# Fitting a minibinder to an Anopheles galectin

This site on an Anopheles galectin poses a mixed chemical problem. Its strands and loops place oily side chains beside charged and polar ones, so a binder has to cover the former without stranding the latter away from water.

Target sequence: MALMLPIFNPEMPCLGAILGGLQPGKKIIVQGTLTADRFNINLQYGPEVDPRDDTALHLSIRPGDRRIVRNTYVDQCWQDEERSGGCPISTGEPFTLEIRVKDTHYSIRFNDEKYCTFSHRMPFEMVNFIHLGAGASIDSVLETF

Starting minibinder, 63 residues: MSPEARRDYEAFVSALKAVMQRRARAQGASAEAARLTPSDLRSVRIWARHSGIPLETILRALR

Structure prediction before any mutation:
């Protein structure tokens, strides 16, 4: 069952509802600590994970590979990966992830430092769930303008 | 404050109060004994910074 944002100290994996969808200026803020070499965050059109609903932004954080993969998932198919920029956070290290919704792209920051942008491939207004996979201990999932 | 921003603020305060109270009950304490953990306080500080709502306003609402 989906939790309502804001979420504090959830059991993992966790599914959060983004009521009313995303809007320009909205920020999603995730605070946690990586506990494994892979941790996935998905902004989705719907709550399902098997098969996974269409996903407007998939972030796969892979500190062992020194990479964070960004992609979309459409009609049960992964699209083109964006993989540049390395991985600015390490397993065991607390992190703050900020996903800022802009008119043309998501702006992604880790620990108050700009990491990358990701151009909208899918309408952000229809994003109504955030799924956080196993691989991190999460202190909070917050939203604000 | 826009209506959307007010909704987010009220949701934040309400959700965190509920978590604090639930933890207190799970430990056999009264609701009045509910406390912010260090993790909660980090979340409040970050939320205040991003929302633009003064930190002390949020802290007062949580007491």

All structures and outcomes here are computed predictions, and none has been confirmed by experiment. Each round makes one mutation in the parent, the best binder so far, and compares the two.

## Helix 1 and the near end of helix 2

Round 1. Is the effect of Asp8Arg on predicted affinity positive, negative or null?

Result: Negative. Asp8, on binder helix 1, forms a salt bridge with target Lys26, though it also lies near the like-charged target Glu143. Arginine may be repelled by the lysine, but the variant cannot be placed reliably enough to tell. Aspartate stays.

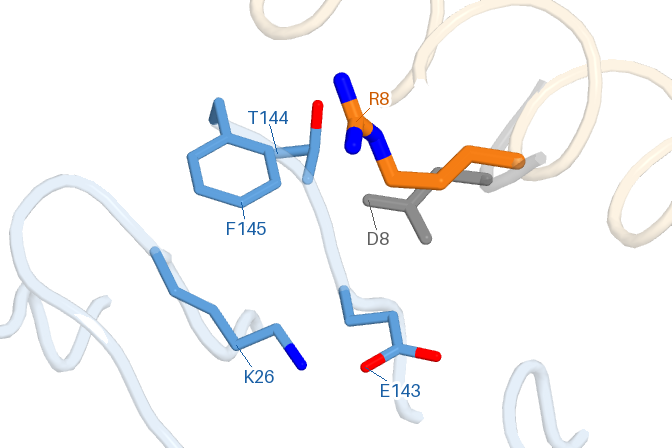
Asp8Arg beside target Lys26 and Glu143, with the old side chain gray, the new one orange and target residues blue. Dashes in these pictures mark polar contacts in a single prediction; some don't hold up in repeat predictions, and the text doesn't count them.

Round 2. What does Ala15Glu do to the binder's predicted affinity?

Result: It raises it greatly. Alanine on helix 1 touches target Pro6, while glutamate reaches both Pro6 and Phe8. The longer side chain probably covers these loop rings better. Binder Asp8 also gains contact with target Glu143. This variant becomes the parent.

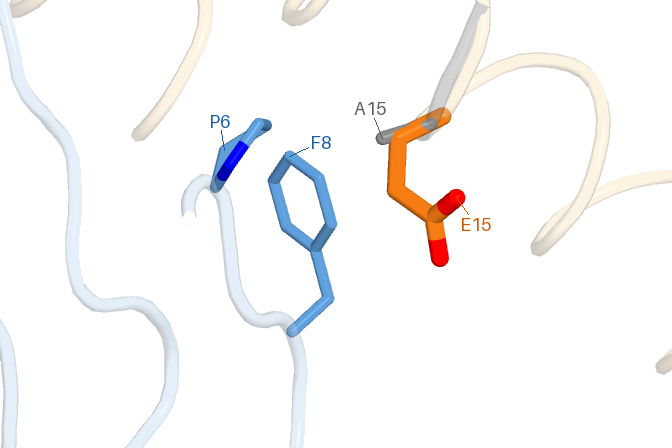
Ala15Glu with target Pro6 and Phe8.

Round 3. Does Ser39Lys reduce predicted affinity?

Result: Yes, it reduces it. Ser39, on helix 2, hydrogen-bonds to target Asp139. Lysine lies against that aspartate and forms a salt bridge, which looks attractive but may not repay the cost of confining a long, flexible chain. Serine stays.

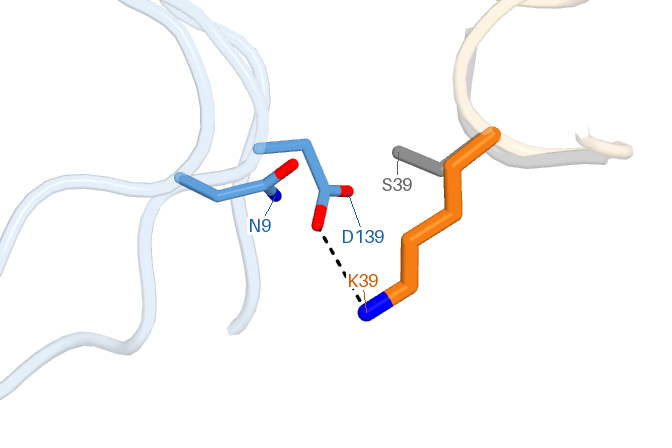
Ser39Lys with target Asn9 and Asp139.

Round 4. Is the predicted effect of Phe12Arg on binding positive, negative or null?

Result: Strongly negative. Phe12, on helix 1, rests against target Phe8 and Leu142. The variant has no dependable modelled placement, but a charged group plausibly suits this oily patch poorly. Phenylalanine stays.

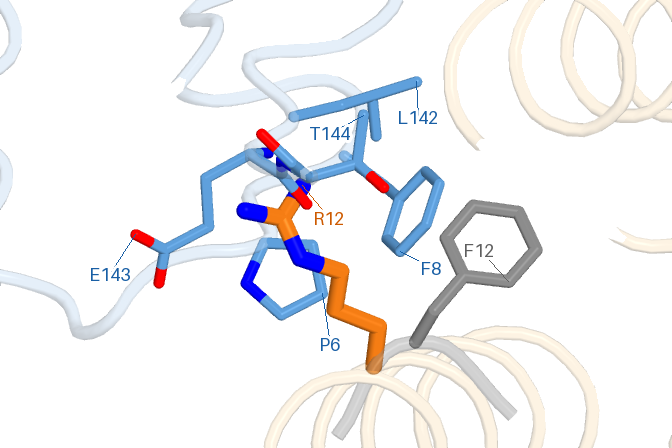
Phe12Arg, laid onto the parent's pose, near target Pro6, Phe8 and Leu142.

Round 5. What does Leu16Lys do to modelled affinity?

Result: It lowers it sharply. Both side chains reach target Phe8 from helix 1, but lysine probably pays for bringing charge to a nonpolar surface. On helix 2, Ser43 loses its hydrogen bond to target Ser140, and Ile46 its contact with target Ile29. Leucine stays.

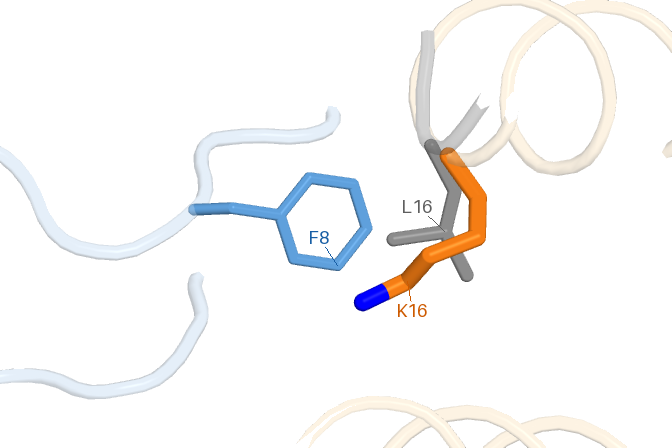
Leu16Lys with target Phe8.

## Helix 2 across the strands

Round 6. Does Arg42Glu reduce predicted affinity?

Result: Yes, by a large margin. Binder Arg42 forms a salt bridge with target Asp139. Glutamate loses it, only grazes target Gln31, and may be repelled by the aspartate. The parent is unchanged.

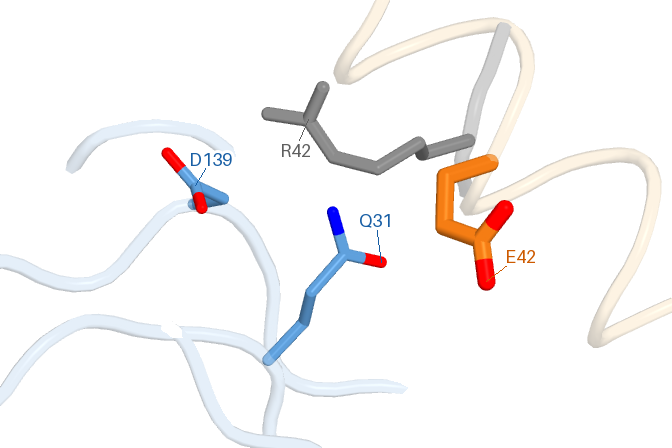
Arg42Glu with target Gln31 and Asp139.

Round 7. Is the effect of Arg42Ala on computed affinity positive, negative or null?

Result: Negative. Alanine also gives up the salt bridge and hardly reaches target Gln31, although binder His50 gains contact with target Lys27. This milder loss suggests that removing the positive charge is costly and reversing it costlier. Arginine stays.

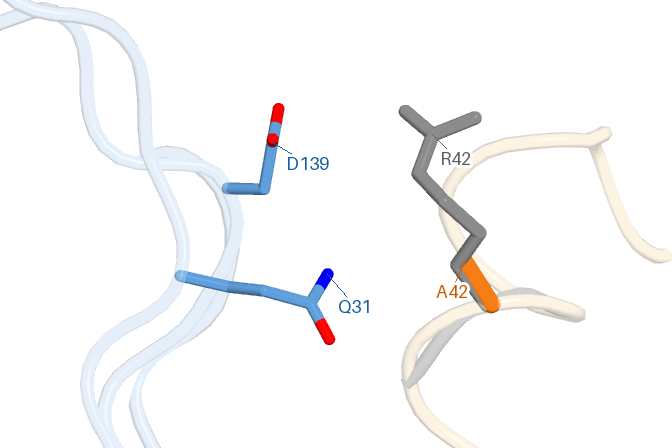
Arg42Ala with target Gln31 and Asp139.

Round 8. What does Trp47Tyr do to predicted affinity?

Result: It raises it. Tryptophan lies against target Leu142 and Thr144 and hydrogen-bonds to the backbone of target Glu143. Tyrosine gives up Leu142, keeps the rest and adds a hydrogen bond to Thr144. Its hydroxyl may suit this polar stretch of strand better. Tyr47 is carried forward.

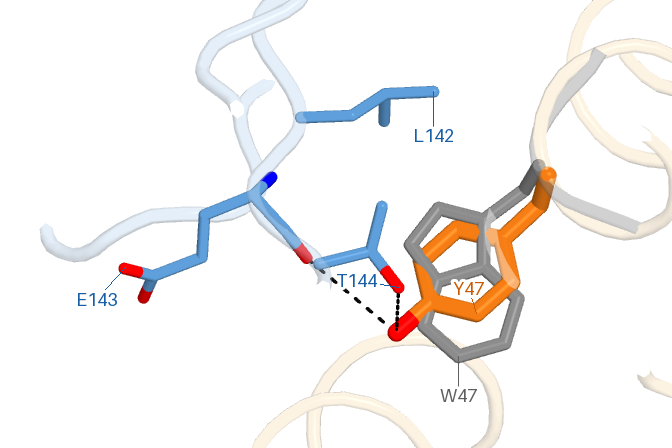
Trp47Tyr with target Leu142, Glu143 and Thr144.

## Along the target's C-terminal stretch

Round 9. Does Asp8Leu reduce modelled affinity?

Result: No, it leaves it about as is. Leucine keeps aspartate's contacts with target Glu143, Thr144 and Phe145. It sheds both the attraction to target Lys26 and the repulsion from Glu143, which may cancel. Binder Arg7 gains a hydrogen bond to the backbone of target Leu19, while binder Tyr47 loses its bond to Thr144. Aspartate stays.

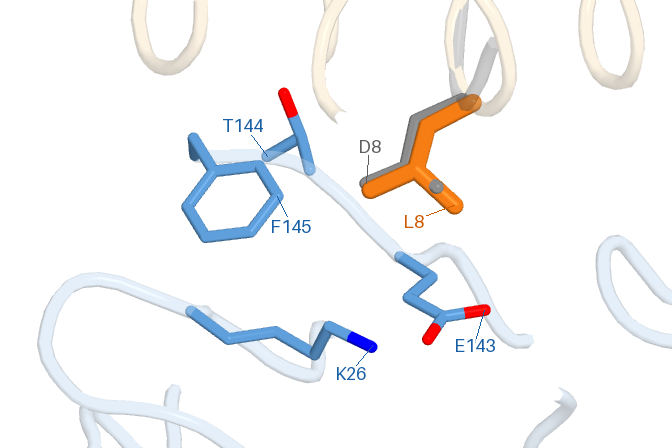
Asp8Leu with target Lys26, Glu143, Thr144 and Phe145.

Round 10. Is the predicted effect of Ser39Tyr on affinity positive, negative or null?

Result: Strongly negative. In this parent, serine only brushes target Asn9 and Asp139. Tyrosine just skims Asp139, and binder His50 gains a hydrogen bond to target Glu98. These contacts do not explain the loss, though the ring's bulk is a suspect. The mutation is dropped.

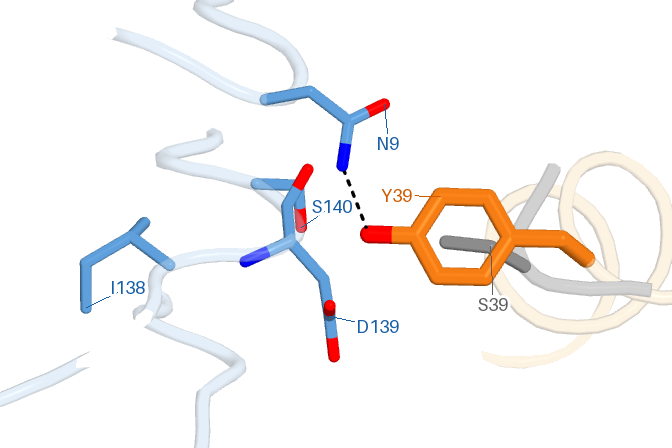
Ser39Tyr with target Asn9, Ile138, Asp139 and Ser140.

Round 11. What does Ser39Asn do to expected affinity?

Result: It lowers it. Asparagine turns serine's light touch on target Asp139 into close contact and a hydrogen bond, but binder Ile46 loses contact with target Ile29. All three larger replacements fare worse, suggesting that space here is limited. Serine stays.

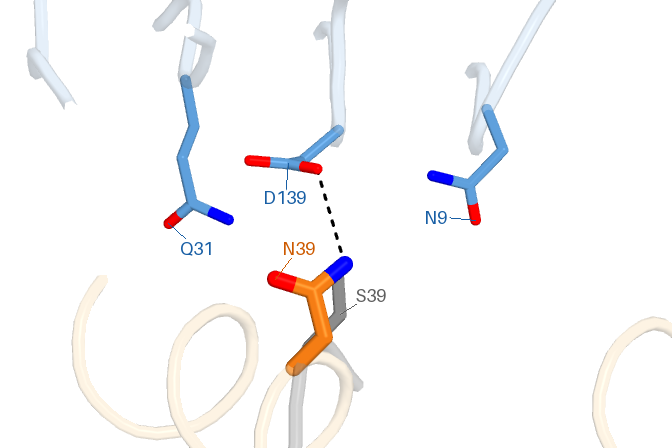
Ser39Asn with target Asn9, Gln31 and Asp139.

## The strand face and its flanking loops

Round 12. Does Ile46Leu reduce predicted affinity?

Result: No, it stays about level. Isoleucine on helix 2 sits against target Ile29 and Gln31. Leucine, similar in size and chemistry, keeps both and adds target Thr96 without evident benefit. The parent is unchanged.

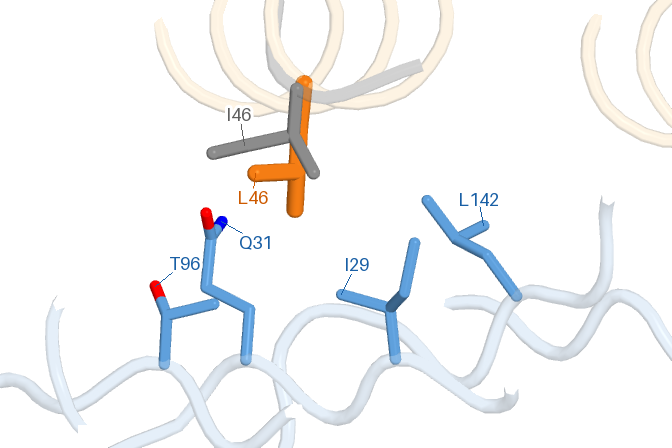
Ile46Leu with target Ile29, Gln31 and Thr96.

Round 13. Is the effect of Glu15Gln on modelled affinity positive, negative or null?

Result: Null. Glutamine covers target Pro6 and Phe8 as glutamate does, and binder Tyr47 picks up contact with target Leu142. The earlier gain at this position therefore probably owes more to reach than to charge. Glutamate stays.

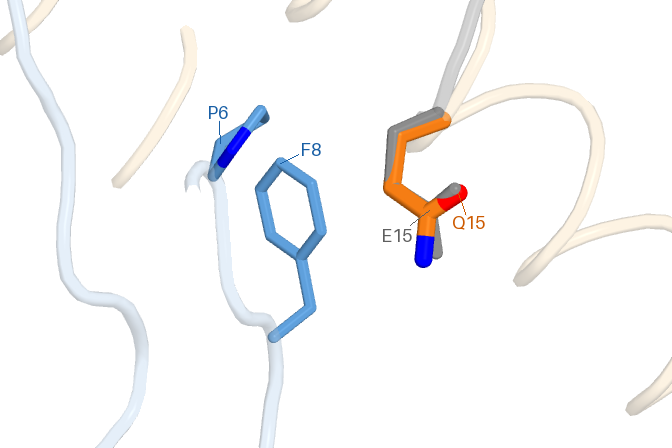
Glu15Gln with target Pro6 and Phe8.

Round 14. What does Ala5Glu do to predicted affinity?

Result: Nothing meaningful. Either residue, early in helix 1, touches target Phe145, so the extra length finds no new partner. Binder Tyr47 loses its hydrogen bond to the backbone of target Glu143 at no apparent net cost. Alanine stays.

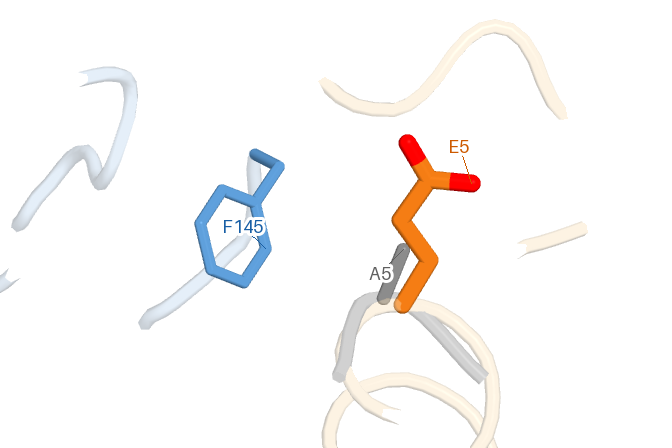
Ala5Glu with target Phe145.

Round 15. Does Ile46Ala reduce computed affinity?

Result: No, it raises it. Where isoleucine presses against target Ile29 and Gln31, alanine only grazes them and Thr96. Meanwhile, binder Ser39 gains hydrogen bonds to target Asn9 and Asp139, and binder Arg42 gains contact with target Gln31. Less bulk may let helix 2 settle better onto the strands. Ala46 is carried forward.

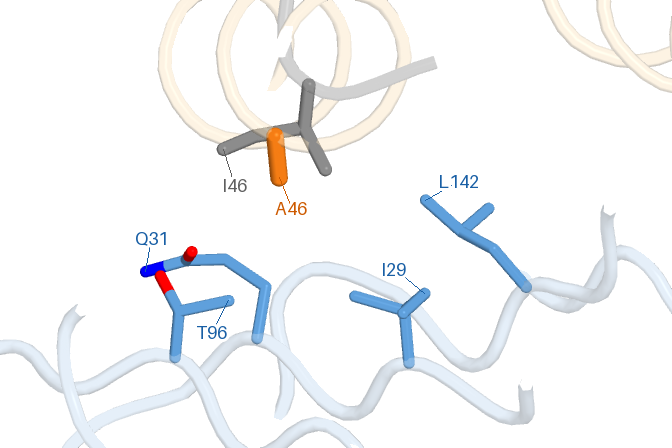
Ile46Ala with target Ile29, Gln31 and Thr96.

Round 16. Is the predicted effect of Asp8Ala on affinity positive, negative or null?

Result: Null. Alanine loses the salt bridge to target Lys26 and keeps only faint contact with target Glu143 and Thr144. As with leucine, relief from Glu143's like charge may offset the loss. Aspartate stays.

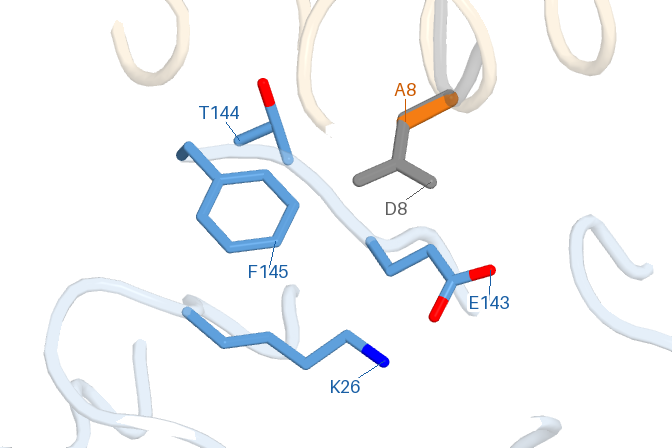
Asp8Ala with target Lys26, Glu143 and Thr144.

## The whole interface

The best design of the series is Ala15Glu + Ile46Ala + Trp47Tyr. Its interface is modelled with confidence, and it is predicted to bind far better than the start.

Its sequence: MSPEARRDYEAFVSELKAVMQRRARAQGASAEAARLTPSDLRSVRAYARHSGIPLETILRALR

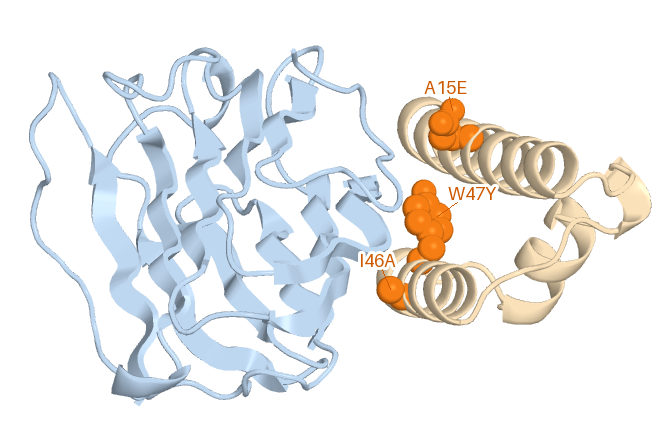
The final complex, with the target pale blue, the binder pale orange and the side chains that differ from the start as orange spheres.

On binder helix 1, the predictions favor covering the target's Pro6, Phe8 and Leu142. That means hydrophobic Phe12 and Leu16, plus a side chain with reach at position 15, where glutamate and glutamine serve alike. Binder position 8 accepts aspartate, leucine or alanine, and position 5 alanine or glutamate.

On helix 2, they favor small residues at positions 39 and 46, a positive charge at 42 facing target Asp139, and tyrosine at 47 beside target Thr144. Binder Ser43, Arg49 and His50 make polar contacts with target Ser140, Asp112 and Glu98 respectively, though no round tests them.

The predictions argue against arginine at binder positions 8 and 12, lysine at 16, removing or reversing the charge at 42, and enlarging Ser39, even when the larger residue offers a salt bridge or hydrogen bond.